The starting design is a 64-residue minibinder that lays two helices against an Hpt domain protein from Methanomethylovorans. All the structures and effects described here come from computation, and none has been measured.

Target: MEKTQIEEAALILERPPEPLIFDKKGLLERTMNDEKLAKDLIAIFLIEMSECLKELSMYMERRDFNNISYYAHKIKGASANIGGMALSSSAAKMEKAAIECEYNKIATIMPDIEKQFYVLTNHIKEV

Starting design: MSEELKRYAKIFKAYFEQLKELKEEDEEKKEELRDFLEMFVKLFKKGGADELFEEFSKKLEEFQ

On the binder's first helix, E4 and R7 form salt bridges with the target's K36 and D34. Binder Y8 rests against target K36, L37 and D40, hydrogen-bonding to D40 and the nearby backbone, while I11 and Y15 cover the target's M32. From the second helix, F36, M39, F40 and L43 spread over the target's L37, L41, I44, N81 and I82. At the edges, binder E31 reaches target H73, and binder K42 pairs with target E48.

Each variant is compared with the reference, the best design so far, which at first is the starting design. Substitutions always refer to the binder.

## E4T, R7Q and L43F

Do E4T, R7Q and L43F strengthen binding? No, predicted binding gets much weaker. The variant has no reliable placement on the target, so its contacts cannot be read. It gives up the charges that paired with target K36 and D34, and puts a bulky ring where leucine lay against target D40 and I44. Any of these could be responsible.

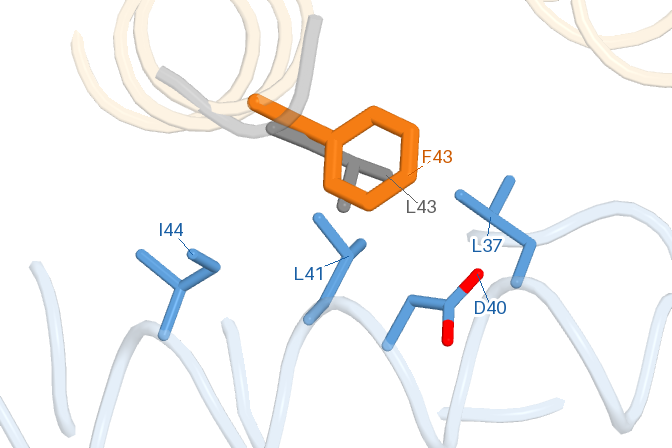
L43F beside target L37, D40, L41 and I44, with the old side chain gray, the new one orange and the target's residues blue. Each close-up shows one of several predicted models, with close polar atoms joined by dashes; a bond that most other predictions lack is treated as absent in the text.

## E31K, F40S and L43H

Is the variant with E31K, F40S and L43H a weaker or stronger partner? Far weaker, by prediction, and its position is uncertain. Serine is too small and polar to cover target L37 and L41 as phenylalanine did, which is one plausible cause. The variant also replaces the leucine over target I44 and reverses the charge facing target H73.

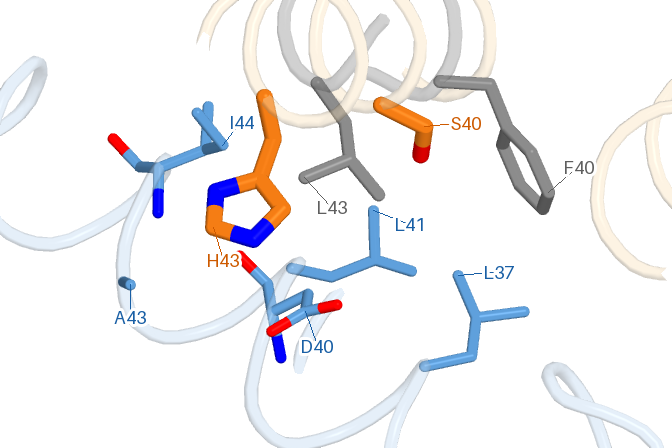
L43H and F40S laid onto the reference pose, near target L37, D40, L41 and I44.

## E4I and L43F

What is the best estimate for E4I with L43F? The pair is predicted to weaken binding sharply, again leaving no trustworthy pose. Isoleucine cannot form the salt bridge to target K36, and phenylalanine may fit poorly against target D40 and I44. Both L43F variants also lose binder E4, so the two explanations remain tangled.

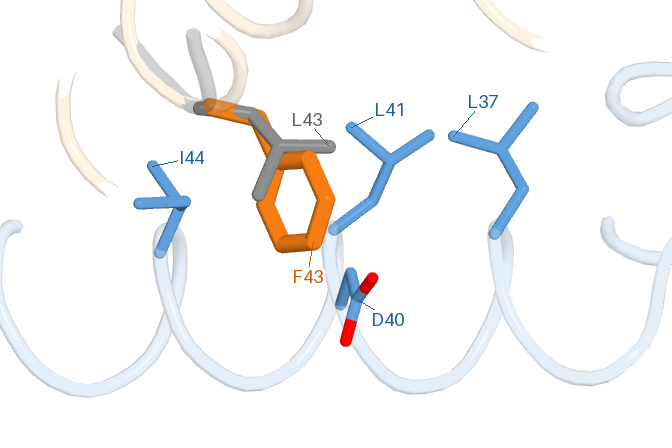
L43F laid onto the reference pose, with target L37, D40, L41 and I44.

## R7H and K42W

Would swapping in R7H and K42W be an upgrade? No, it is a large predicted downgrade. Histidine hydrogen-bonds to target D34 in place of arginine's salt bridge. Tryptophan keeps target I44 but loses E48 altogether, and binder Y8 lets go of target K36. Loosening both ends seems to outweigh some extra packing by binder M39 and L43.

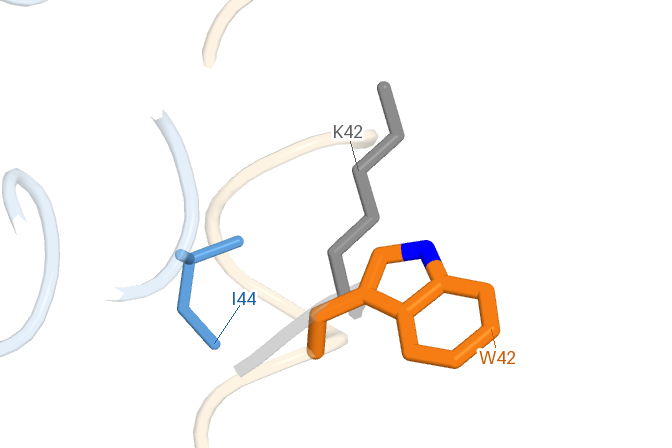
K42W beside target I44, with the old binder laid onto the new pose.

## Y8L, I11N and K46E

Do Y8L, I11N and K46E impair binding? Yes, modelled binding suffers badly, and the pose shifts. Leucine only grazes target L37, with none of tyrosine's hydrogen bonds. Asparagine trades packing on target M32 and L37 for a hydrogen bond to D34, while glutamate keeps target I44 but loses I47. Much of the first helix's grip is gone, which probably matters.

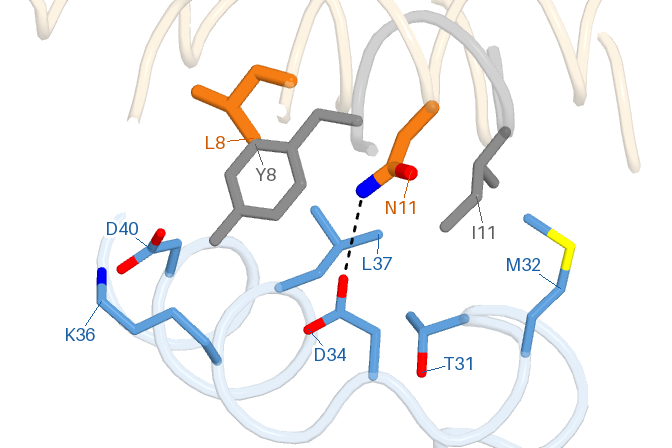
Y8L and I11N among target M32, D34, K36, L37 and D40.

## E31A, L43Q and K46H

What is the net effect of E31A, L43Q and K46H? A large loss in predicted binding. Alanine drops the hydrogen bond to target H73, glutamine touches target D40 but no longer I44, and histidine holds target I44 without I47. Binder F40 also leaves target L41. Thinner cover on these hydrophobic residues is a likely cost.

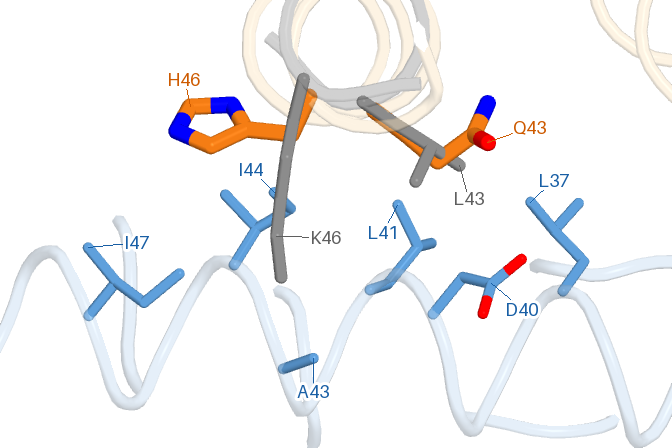
L43Q and K46H beside target D40, I44 and I47.

## Y15W and F36Q

Do Y15W and F36Q strengthen binding? No, it is expected to be much weaker. Tryptophan keeps the contacts with target R30 but loses M32. Glutamine retains only target N81, where phenylalanine also reached R30 and L41, and binder M39 loses target L41 and I82. The aromatic ring at position 36 may help organize this patch, though it is not tested alone.

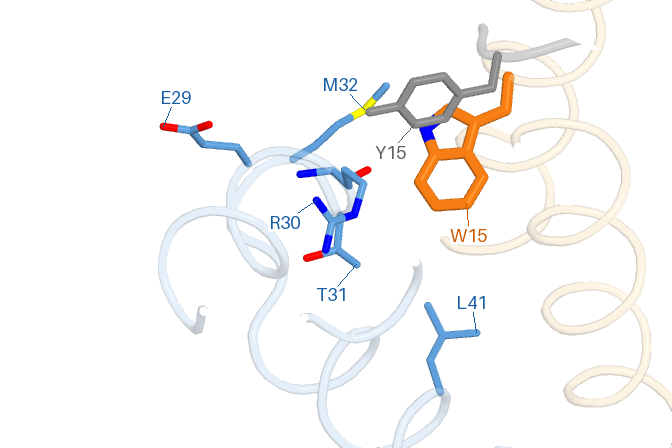
Y15W near target R30, T31 and M32.

## F36Y and F40L

Does F36Y with F40L make a weaker or stronger partner? A much weaker one, according to the prediction. Tyrosine preserves the old packing and adds a hydrogen bond to the backbone of target R30. The smaller leucine keeps target L37 but falls short of L41. That gap, or the cost of burying a hydroxyl, could explain why such conservative substitutions fare poorly.

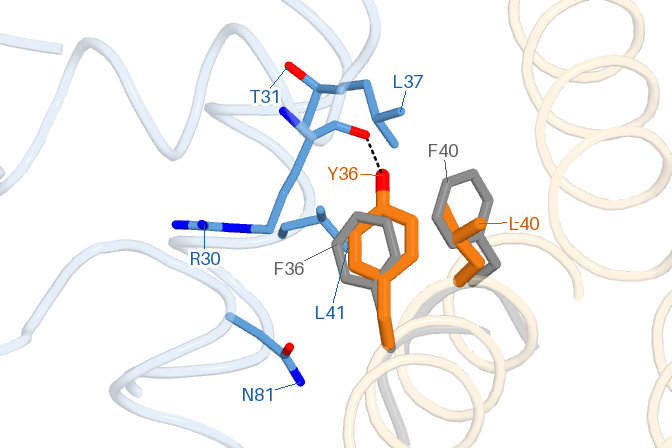
F36Y and F40L with target R30, L37, L41 and N81.

## E4D, Y8M and M39F

Do E4D, Y8M and M39F strengthen, weaken or preserve binding? They weaken it greatly, by this estimate. Aspartate keeps the salt bridge to target K36, and phenylalanine stays on target L41 and N81 while exchanging I82 for A78. Methionine packs only on target L37, which binder I11 now loses. The missing hydrogen bonds of tyrosine are the most visible deficit.

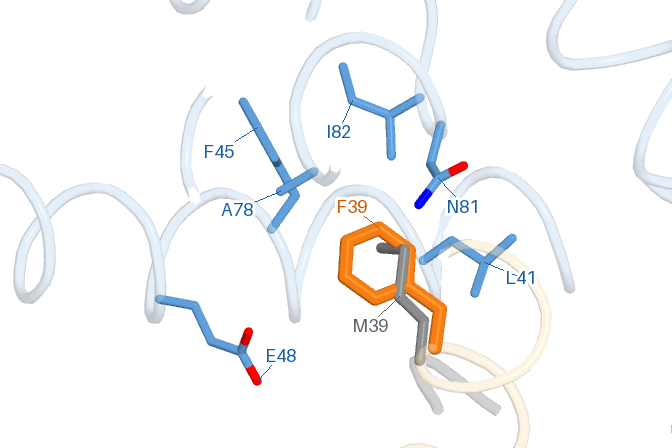
M39F with target L41, A78, N81 and I82.

## E31D and K42L

Suppose we swap in E31D and K42L: is that an upgrade? It is more of a wash in predicted binding, and the reference stays. The shorter aspartate loses target H73. Leucine gives up the salt bridge but still packs against target I44 and E48. Neither polar link looks essential, although new contacts, from binder E32 to target N81 and binder M39 to target F45, may compensate.

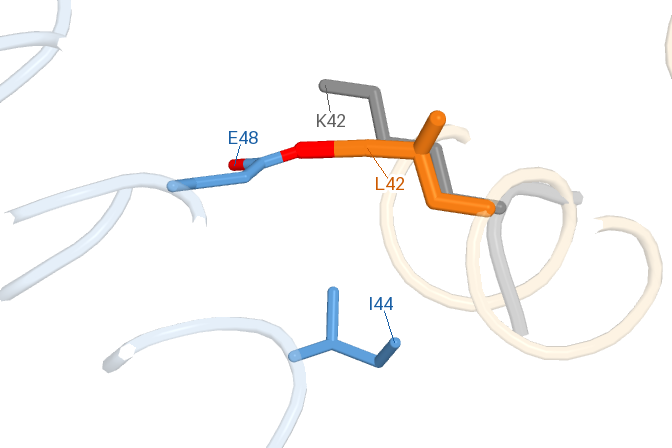
K42L beside target I44 and E48.

## Y8W, E32D and L43A

Do Y8W, E32D and L43A impair binding? Yes, severely in the prediction, which finds no dependable pose. Tryptophan is larger than tyrosine and lacks its hydroxyl, while alanine removes most of the side chain that covered target I44. Binder E32 only brushed target N81, so the other substitutions seem likelier causes.

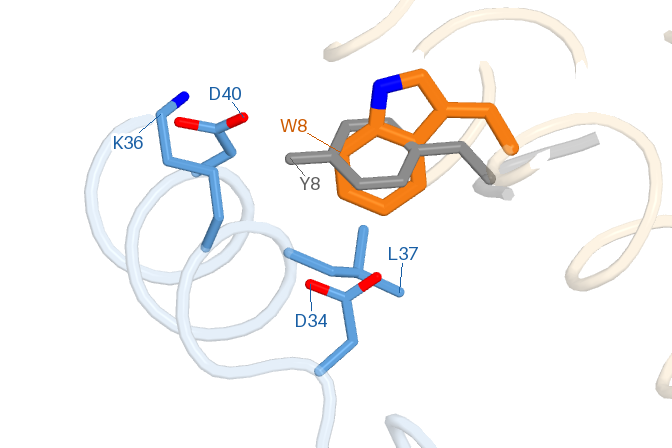
Y8W laid onto the reference pose, near target D34, K36, L37 and D40.

## F36V, M39L and K42H

What is the net effect of F36V, M39L and K42H? A steep computed loss, with the binder's placement unresolved. Binder F36 and M39 both lay on target L41 and N81, and shorter, branched side chains may not fill that space. Histidine also replaces the lysine that paired with target E48.

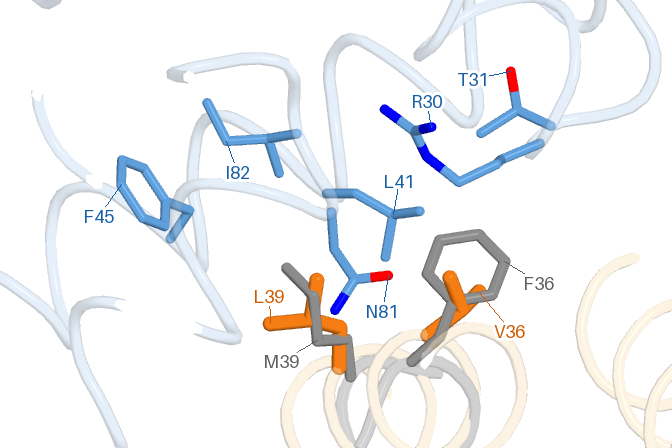
M39L and F36V with target R30, L41, N81 and I82.

## R7A and K42H

Do R7A and K42H strengthen binding? No, predicted binding falls a long way. Alanine cannot reach target D34, and histidine touches target I44 but not E48. Binder E4 and Y8 also lose packing on target K36. Since the variant containing K42L tolerates losing the E48 salt bridge, suspicion falls on the missing arginine or on histidine's poorer packing.

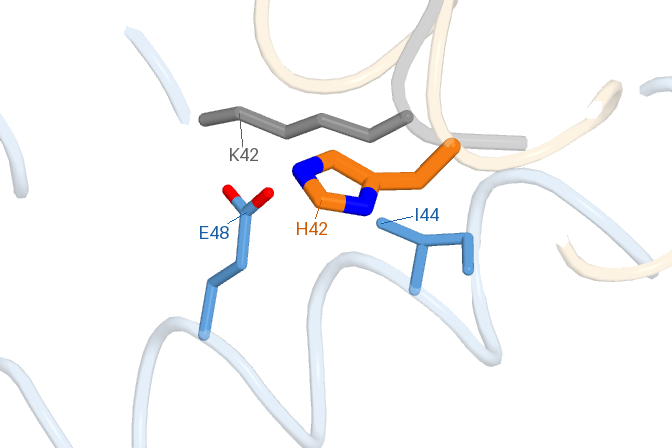
K42H beside target I44 and E48.

## Y8R and Y15Q

Is the Y8R and Y15Q variant a weaker or stronger partner? Weaker, the prediction suggests. Arginine forms a salt bridge with target D40 and keeps L37, but loses the backbone hydrogen bonds and brings a positive charge close to target K36. Glutamine holds target R30 without M32. The new salt bridge apparently cannot make up for what the tyrosines supplied.

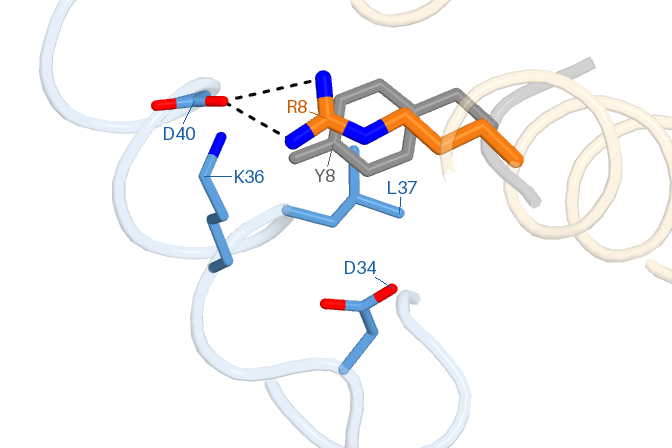
Y8R among target D34, K36, L37 and D40.

## Y15H and E32R

What is the best estimate for Y15H with E32R? Binding strengthens, by this prediction, and the variant becomes the reference, carrying both substitutions forward. Histidine keeps the packing and backbone hydrogen bond at target R30, and binder A14 takes over contact with target M32. Where glutamate barely met target N81, binder R32 hydrogen-bonds to it through its own backbone and packs on target A80. This wider footprint may outweigh the like charge of nearby target R30.

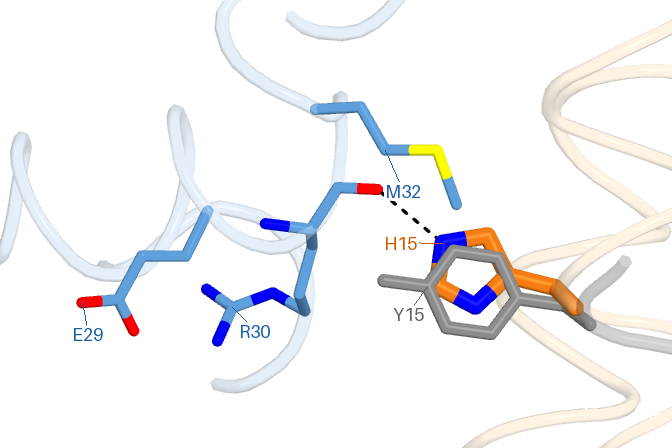
Y15H near target E29, R30 and M32.

## H15F and E31Y

Would H15F and E31Y be an upgrade? No, they are a predicted downgrade. Tyrosine still hydrogen-bonds to target H73, though without glutamate's packing. Phenylalanine has no polar group for the backbone of target R30 and hardly touches that residue, while binder A14 loses target M32. This suggests that position 15 benefits from a hydrogen-bond donor.

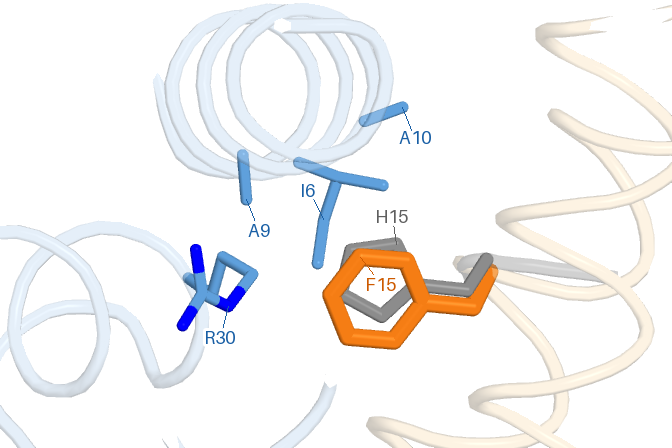
H15F with target I6, A9, A10 and R30, the old binder laid onto the new pose.

## I11V, D35I and G47L

Do I11V, D35I and G47L impair binding? No, predicted binding improves, and all three pass into the new reference. Valine keeps target M32 and L37 and exchanges D34 for T31. Isoleucine packs on target G77 and A78, whose small size leaves room for a hydrophobic group, whereas aspartate only skimmed N81. Binder R32 adds a hydrogen bond to target N81. L47 makes no lasting target contact, though replacing glycine might steady the helix. The credit cannot be divided.

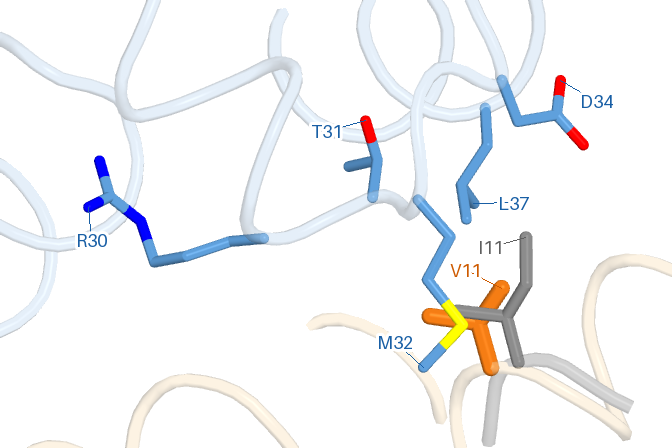
I11V among target T31, M32, D34 and L37.

## R7E, Y8Q and L43Y

What is the net effect of R7E, Y8Q and L43Y? A large predicted loss. Glutamate shares the charge of target D34 and drops out of contact, and glutamine keeps only the packing on target L37. Tyrosine at 43 extends to target L37 and L41 and hydrogen-bonds to D40, but those additions apparently do not offset the losses along the first helix.

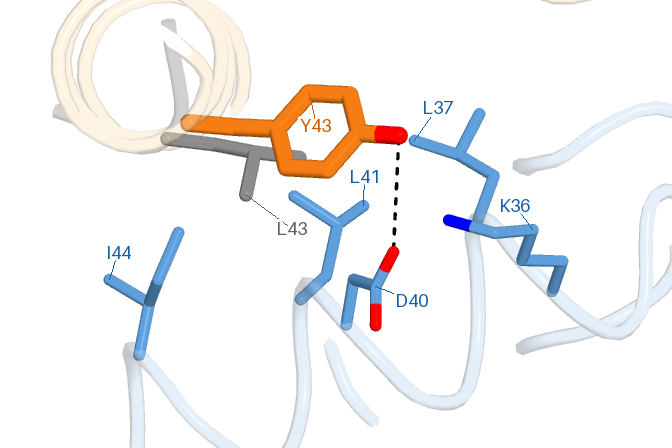
L43Y with target L37, D40, L41 and I44.

## V11H, M39L and L43Q

Do V11H, M39L and L43Q strengthen binding? No, computed binding gets far weaker. Histidine and glutamine keep much of the old packing and add hydrogen bonds to target D34 and D40, respectively. Leucine, however, only brushes the target's L41 and F45, where methionine packed, and binder H15 loses packing on target R30. New polar bonds seem a poor exchange for close hydrophobic fit.

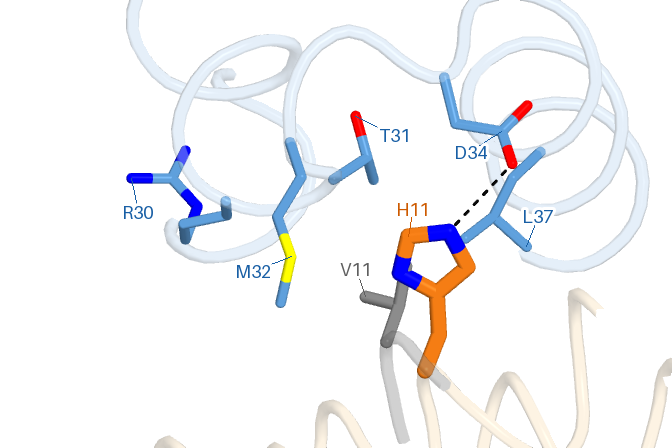
V11H among target T31, M32, D34 and L37.

## What the target wants

The best design overall carries I11V, Y15H, E32R, D35I and G47L. It is predicted to bind better than the start, with a confidently modelled interface.

Final design: MSEELKRYAKVFKAHFEQLKELKEEDEEKKERLRIFLEMFVKLFKKLGADELFEEFSKKLEEFQ

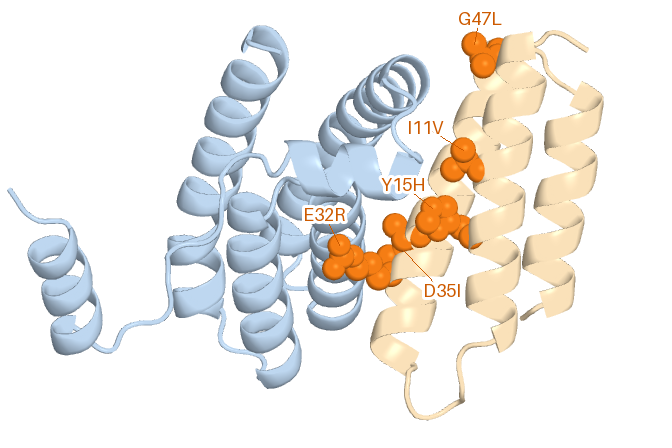
The final complex, with the target pale blue, the binder pale orange and the side chains that differ from the start as orange spheres.

Because the substitutions come in groups, the preferences at single positions are inferences. The predictions favor a hydrophobic center, with binder F36, M39, F40 and L43 covering target L37, L41, F45 and I44. On the first helix they favor tyrosine at 8, which combines packing with hydrogen bonds, and arginine at 7 opposite target D34. Position 11 suits a compact hydrophobic residue, and position 15 a donor such as histidine for the backbone of target R30.

The edges offer more freedom. The improved designs reach target A80 and N81 with binder R32, and the best also covers target G77 and A78 with binder I35. The polar links from binder positions 31 and 42 appear negotiable. The predictions argue against replacing binder R7 or Y8, shrinking the central side chains or making them polar, and adding a hydrogen bond at the expense of packing.